Designing a minibinder for a cupin domain-containing protein from Marinilabiliales

Target sequence: MIYPYYEKSAVLKTEQAYGYLLAETDNNDIVELHILKNGLVPAHALPVDVVFYVISGRGKITIADEITNALKGDVIAVKKNLDRTWQNPFDELLKLLVIKQKP

Starting binder sequence: SKEEKKLQEILKEFEEIVKFKNKEYERKAKLVEEKKISESELYKIIYQMYAERQKKINEIRKVKASEESKDKVKEKINIALDRFFRANGQRLV

Folding the sequences together gives this model.
Amino acid sequence: MIYPYYEKSAVLKTEQAYGYLLAETDNNDIVELHILKNGLVPAHALPVDVVFYVISGRGKITIADEITNALKGDVIAVKKNLDRTWQNPFDELLKLLVIKQKP
Amino acid sequence: SKEEKKLQEILKEFEEIVKFKNKEYERKAKLVEEKKISESELYKIIYQMYAERQKKINEIRKVKASEESKDKVKEKINIALDRFFRANGQRLV
């Protein structure tokens, strides 16, 4: 099954971040997340495991109070119910692939 | 216990906030579609939901209950927030 990029839909839109739903498969939601320069995705947690992959740019992720640099090519796994905050304190767009398990 | 009842009150309050904000988001989304208000009004509701969730997490932290009991309520709050986002065409990440 192919999910064409031109069929993506906006599923998060704020002044600081945009999310595009690329696919809803049986087991996953696949999102492309864009965090603008100086942008923030505030602290929250999900009831499912999530994996992030840094497509381009760089950022900082806080997982349960521990801040980590996220660089292009990095894979970041966040277990369900752990708080995360994303920050892009840099001048370039941060682009992430987000793989969310379905409940 | 009194502590368990307090945890359930926190959860119920958040669920009521979700219910209210779902109605507000739906109403304002129609006004945005009709070009009567700015999309920034929807962004405000999104940020309010993150903030309301964080307030409830902080309230739970203060309750003198086991970490297991607190974690169960935090998970239900996380589920309720995820449902809010999905109901409004959004996705938490």

All structures and binding effects described here come from computation, not measurement.

1. If the binder's Y43A/Y47V/Y50Q variant were made, would it lose grip on the target? Yes, its predicted grip loosens, so the starting design remains the running best. In the binder's second helix, Y43 lies against target K13, T14 and E15, Y47 hydrogen-bonds to T14, and Y50 rests on P42 and H44. A43 and Q50 only graze the target, and V47 loses steady contact. Smaller side chains probably cannot cover what the rings did, though no single change can be blamed.

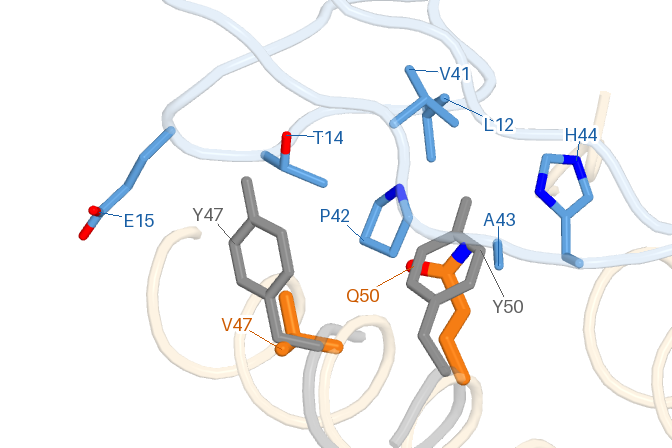
Binder changes Y50Q and Y47V near target T14, P42 and H44, with old side chains gray, new ones orange and target residues blue. Throughout, dashed lines are the polar contacts of just the one model drawn; the description keeps to bonds found in a majority of the models.

2. In terms of binding, is Q90L an improvement or a regression over the running best? A predicted improvement, and it is carried forward. In the binder's C-terminal tail, Q90 touches target V11 and hydrogen-bonds to the backbone of L12. Leucine keeps only the V11 contact. The bond appears dispensable, but the contacts do not explain the gain.

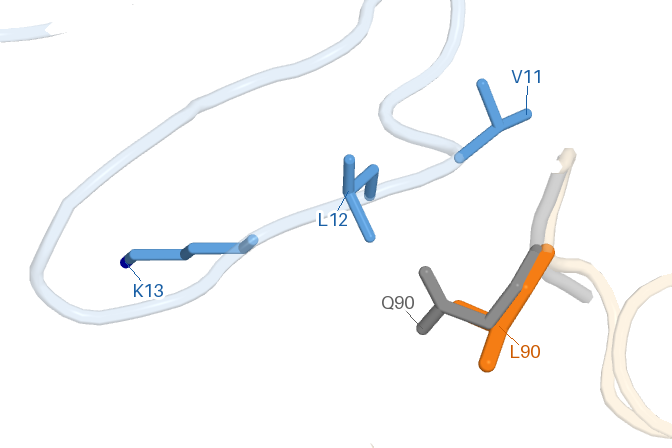
Binder change Q90L beside target V11, L12 and K13.

3. Does E16A/R53Q/K74I favour or disfavour binding? It favours binding in the model and becomes the running best. Binder positions 16 and 74 have no steady target contact before or after. In the second helix, R53 touches target H44 and forms a salt bridge with D83. Q53 keeps H44, adds A45 and hydrogen-bonds to its backbone. Meanwhile binder Q54 settles against target A43, and Q54 and R61 take over D83. This wider polar network may explain the gain, although the changes share the credit.

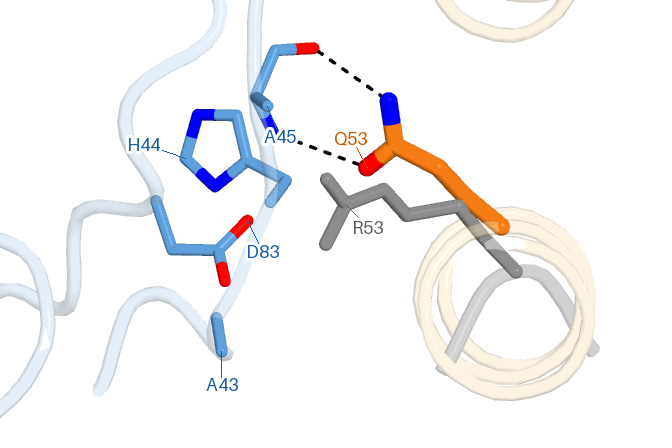
Binder change R53Q near target H44, A45 and D83.

4. If we make K5E/A16E/K35G, do we lose affinity? No, predicted affinity holds, and the running best stands. Binder positions 5 and 16, in the first helix, and 35, in a loop, make no steady target contact in either form. Restoring E16 without apparent cost suggests that it mattered little in the previous trial.

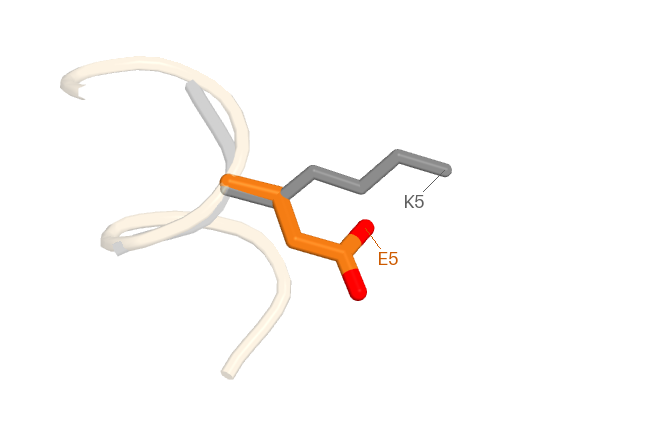
Binder change K5E, with no target residue near enough to draw.

5. Would Q53Y make the binder better? Probably not; its computed binding is worse, so Q53 stays. Tyrosine still touches target H44 and bonds to the A45 backbone, but no longer nestles against A45. Binder Q54 trades its bond to target D83 for one to the A43 backbone, while binder I46 and N78 lose target L12 and L46, respectively. The bulky ring seems to unsettle its neighbours.

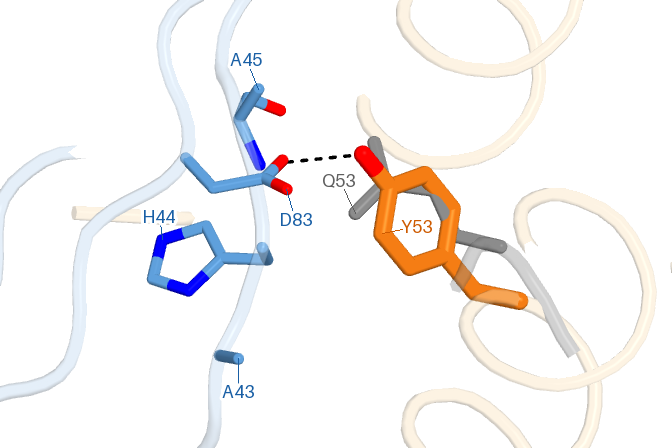
Binder change Q53Y among target A43, H44, A45 and D83.

6. Would a Y43R/Y50H/Q53T variant lose grip on the target? Yes, its modelled grip loosens greatly, and it is dropped. Binder R43 merely brushes target T14, while H50 and T53 lose hold of the stretch from P42 to A45. Binder I46 also loses its contacts, and Y47 its bond to target T14. Much of the second helix's footprint disappears, plausibly because histidine and threonine are too short and arginine is unwelcome beside the target's positive K13.

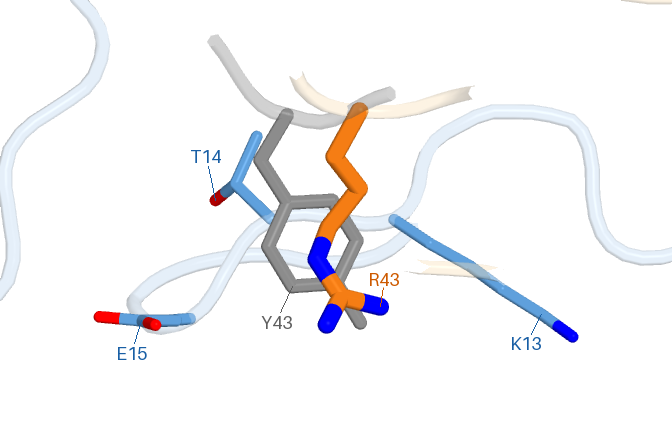
Binder change Y43R beside target K13, T14 and E15.

7. Is Y43V/Q53R/R86K an improvement or a regression for binding? A large predicted regression, which is not kept. Binder V43 reaches only target T14, one part of the tyrosine's former patch. R53 regains the salt bridge with target D83 but gives up A45, and binder Q54 loses A43 and D83. In the third helix, K86 lacks arginine's salt bridge with target D29. Any of these losses could contribute.

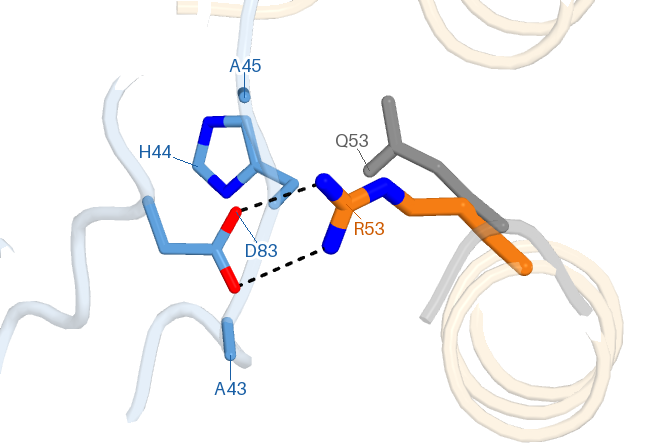
Binder change Q53R near target A43, H44, A45 and D83.

8. Does N78V favour or disfavour binding? It is predicted to disfavour binding, so N78 stays. From the binder's third helix, both side chains touch target A45, L46 and P47, but only asparagine can hydrogen-bond to N81. The salt bridge between binder D82 and target K100 also goes, as does the contact of binder Q53 with target A45. The amide probably helps position the helix.

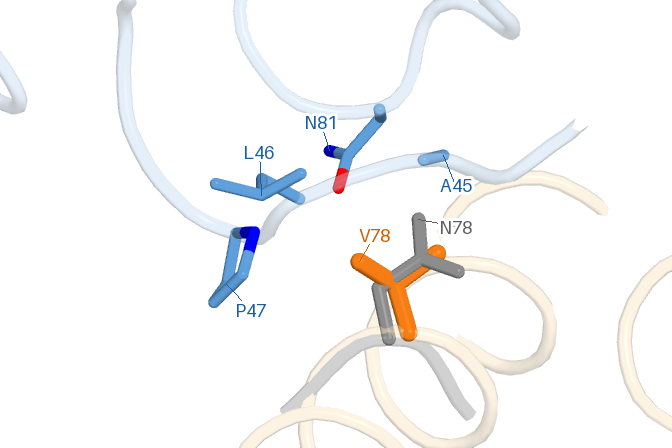
Binder change N78V against target A45, L46, P47 and N81.

9. If we make L90N, do we lose affinity? No, computed affinity is about the same, and the running best keeps L90. Asparagine touches target V11 as leucine does, although binder I46 loses target T14. Since a polar residue serves equally well, hydrophobicity alone is unlikely to explain leucine's advantage over glutamine. Their shared shape, shorter than glutamine, may matter more.

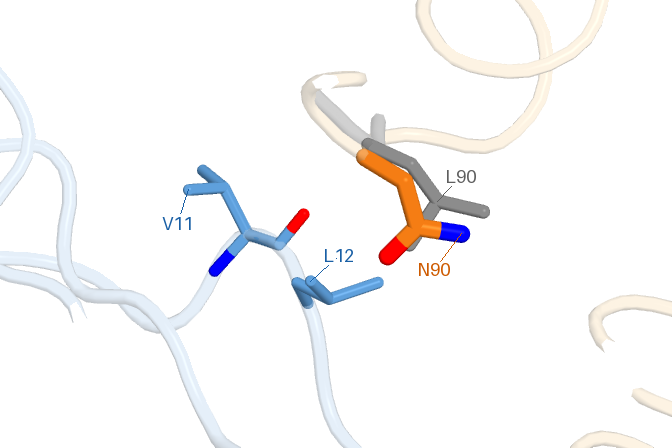
Binder change L90N beside target V11 and L12.

10. Would Y50L/L90A/L92Q make the binder better? Probably not; it is predicted to be far worse and is discarded. In the running best, Y50 covers target P42 and H44, L90 meets V11, and L92 lies against H44 and L46 while its backbone bonds to K100. The variant cannot be placed on the target with confidence, so its contacts are unknown. Weakening the packing of helix and tail together may be too much.

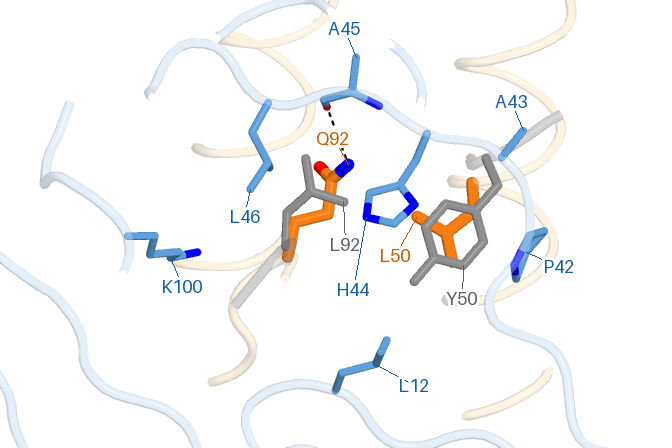
Binder changes L92Q and Y50L near target P42, H44, L46 and K100.

11. If N78W/I79P/R91Q were made, would the binder lose grip? Yes, its expected grip loosens sharply, and the running best stands. Binder W78 touches target A45 and N81, but loses L46, P47 and the hydrogen bond. P79 still meets target P47, though proline tends to disrupt helices. In the tail, Q91 keeps the backbone pairing with target V11 and gains a bond to K100, but forfeits arginine's salt bridges with E24 and D29. Each change offers a plausible cause, and none is isolated.

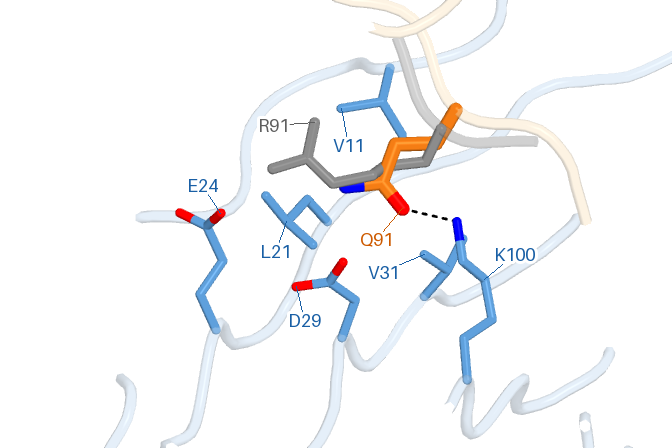
Binder change R91Q near target V11, E24, D29 and K100.

12. For binding, is I46M an improvement or a regression? Neither; it is predicted to perform on par, and I46 is retained. From the binder's second helix, both residues lie against target L12 and T14, and binder D82 picks up a contact with target L46. This spot seems to accept either nonpolar shape.

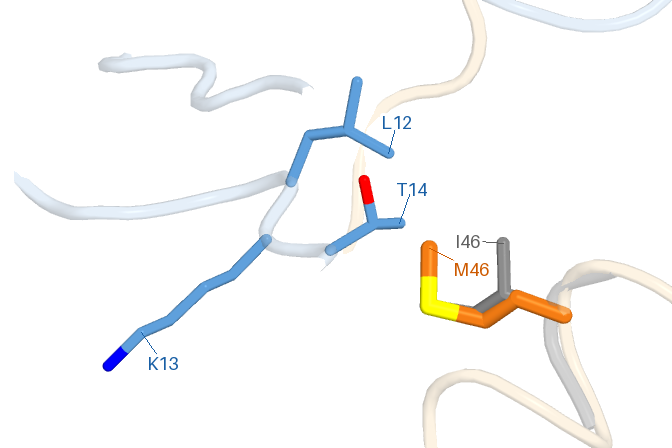
Binder change I46M beside target L12, K13 and T14.

13. Does K2L/I57L/E75H favour or disfavour binding? It favours predicted binding, and all three changes are carried forward. Binder position 2 has no steady target contact, and either residue at 57 only skims target A45 and D83. In the third helix, E75 touches target N81 and forms a salt bridge with K80. H75 gives up that bridge but adds packing against P47 and a hydrogen bond to N81. Binder V93 loses a backbone bond to target R84. The histidine ring is the likeliest contributor, though it is not tested alone.

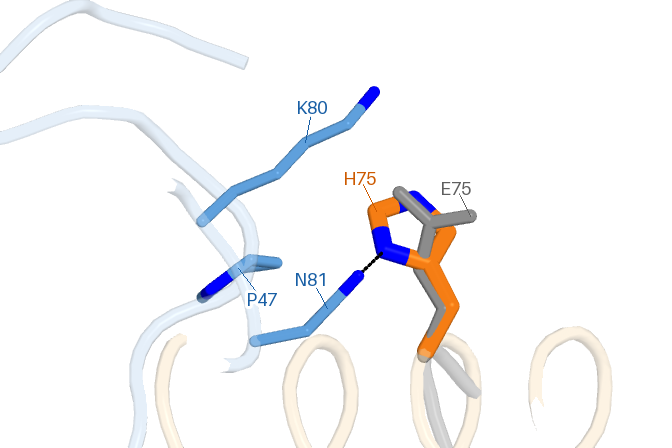
Binder change E75H near target P47, K80 and N81.

14. If we make L57I/D82E/L90E, do we lose affinity? Yes, modelled affinity falls, so the variant is set aside. Binder I57 remains marginal, and E82 keeps aspartate's contacts with target P47 and K100 while adding P103. E90 bonds to the target's L12 backbone, as Q90 did, but leaves V11. Binder R91 loses its backbone pairing with V11, and I46 loses target L12 and T14. A charge beside nonpolar V11 may displace the tail, although the other changes could contribute.

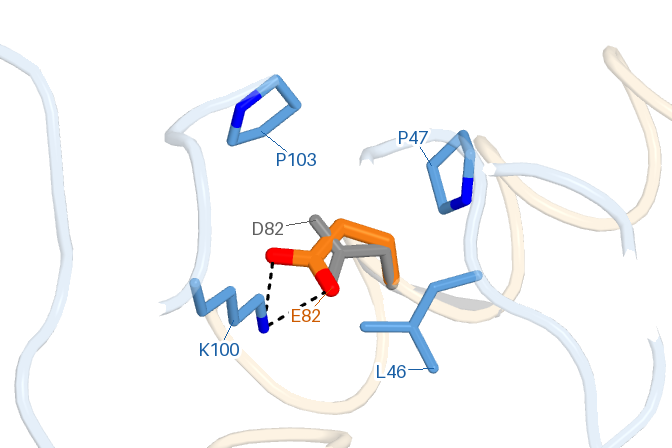
Binder change D82E near target P47, K100 and P103.

15. Would E39D make the binder better? Probably not; predicted binding looks unchanged, and E39 stays. Either acid in the binder's second helix forms a salt bridge with target K13, so the shorter side chain evidently still reaches.

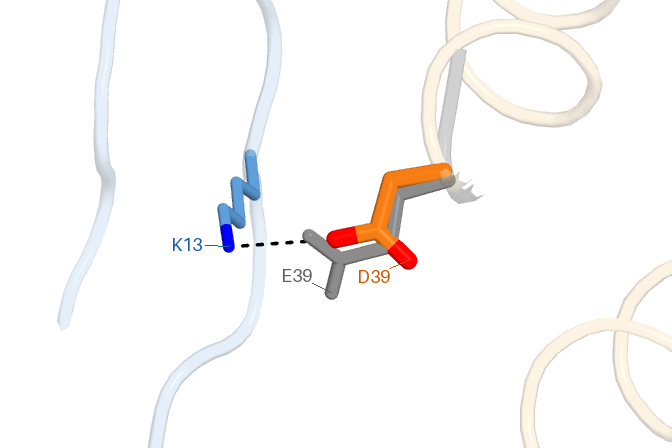
Binder change E39D beside target K13.

16. Would the R86K variant lose grip on the target? No, its computed grip stays about the same, and R86 is kept. Binder R86 pairs with target D29 but also sits near the positive K100, whereas lysine has no steady contact. Losing an attraction and a repulsion together may cancel out. This suggests that Y43V, Q53R or both drove the decline in trial 7.

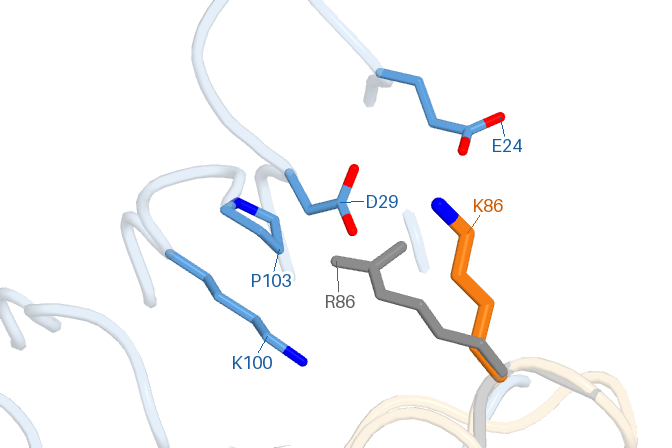
Binder change R86K near target E24, D29 and K100.

The overall best design carries K2L/E16A/R53Q/I57L/K74I/E75H/Q90L. It is predicted to bind far better than the start, with a confidently modelled interface.

Final binder sequence: SLEEKKLQEILKEFEAIVKFKNKEYERKAKLVEEKKISESELYKIIYQMYAEQQKKLNEIRKVKASEESKDKVIHKINIALDRFFRANGLRLV

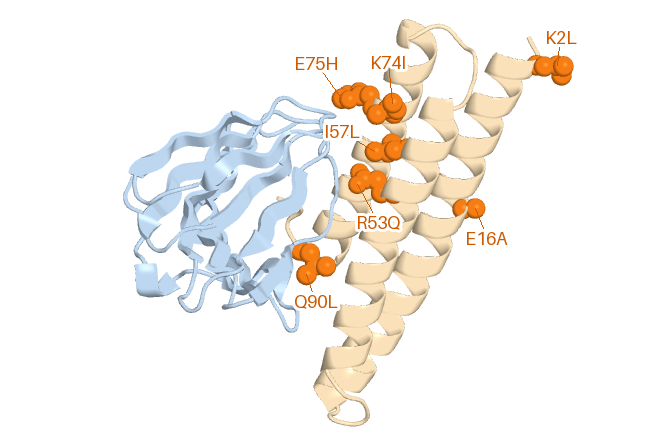
The final complex, with the target pale blue, the binder pale orange and side chains that differ from the start as orange spheres.

The predictions favour a binder that engages the target with two helices and a tail. On the second helix, they favour tyrosines at 43, 47 and 50, covering target K13 to E15, P42 and H44, with isoleucine or methionine at 46 and either acid at 39. Glutamine at 53 meets the target's A45 backbone, leaving D83 to binder Q54 and R61. On the third helix, they favour hydrogen-bonding side chains, H75 and N78, at target N81, with D82 facing K100.

In the tail, leucine or asparagine suits position 90 beside target V11. The favoured designs also keep R91 for target E24 and D29, L92 against H44 and L46, and V93 against V31, L33 and V98, although none of these is varied alone.

The predictions argue against tyrosine at binder position 53 and valine at 78. With less certainty, because the changes come in groups, they also disfavour replacing the three tyrosines, arginine at 53, proline at 79, an acid at 90 and glutamine at 91 or 92.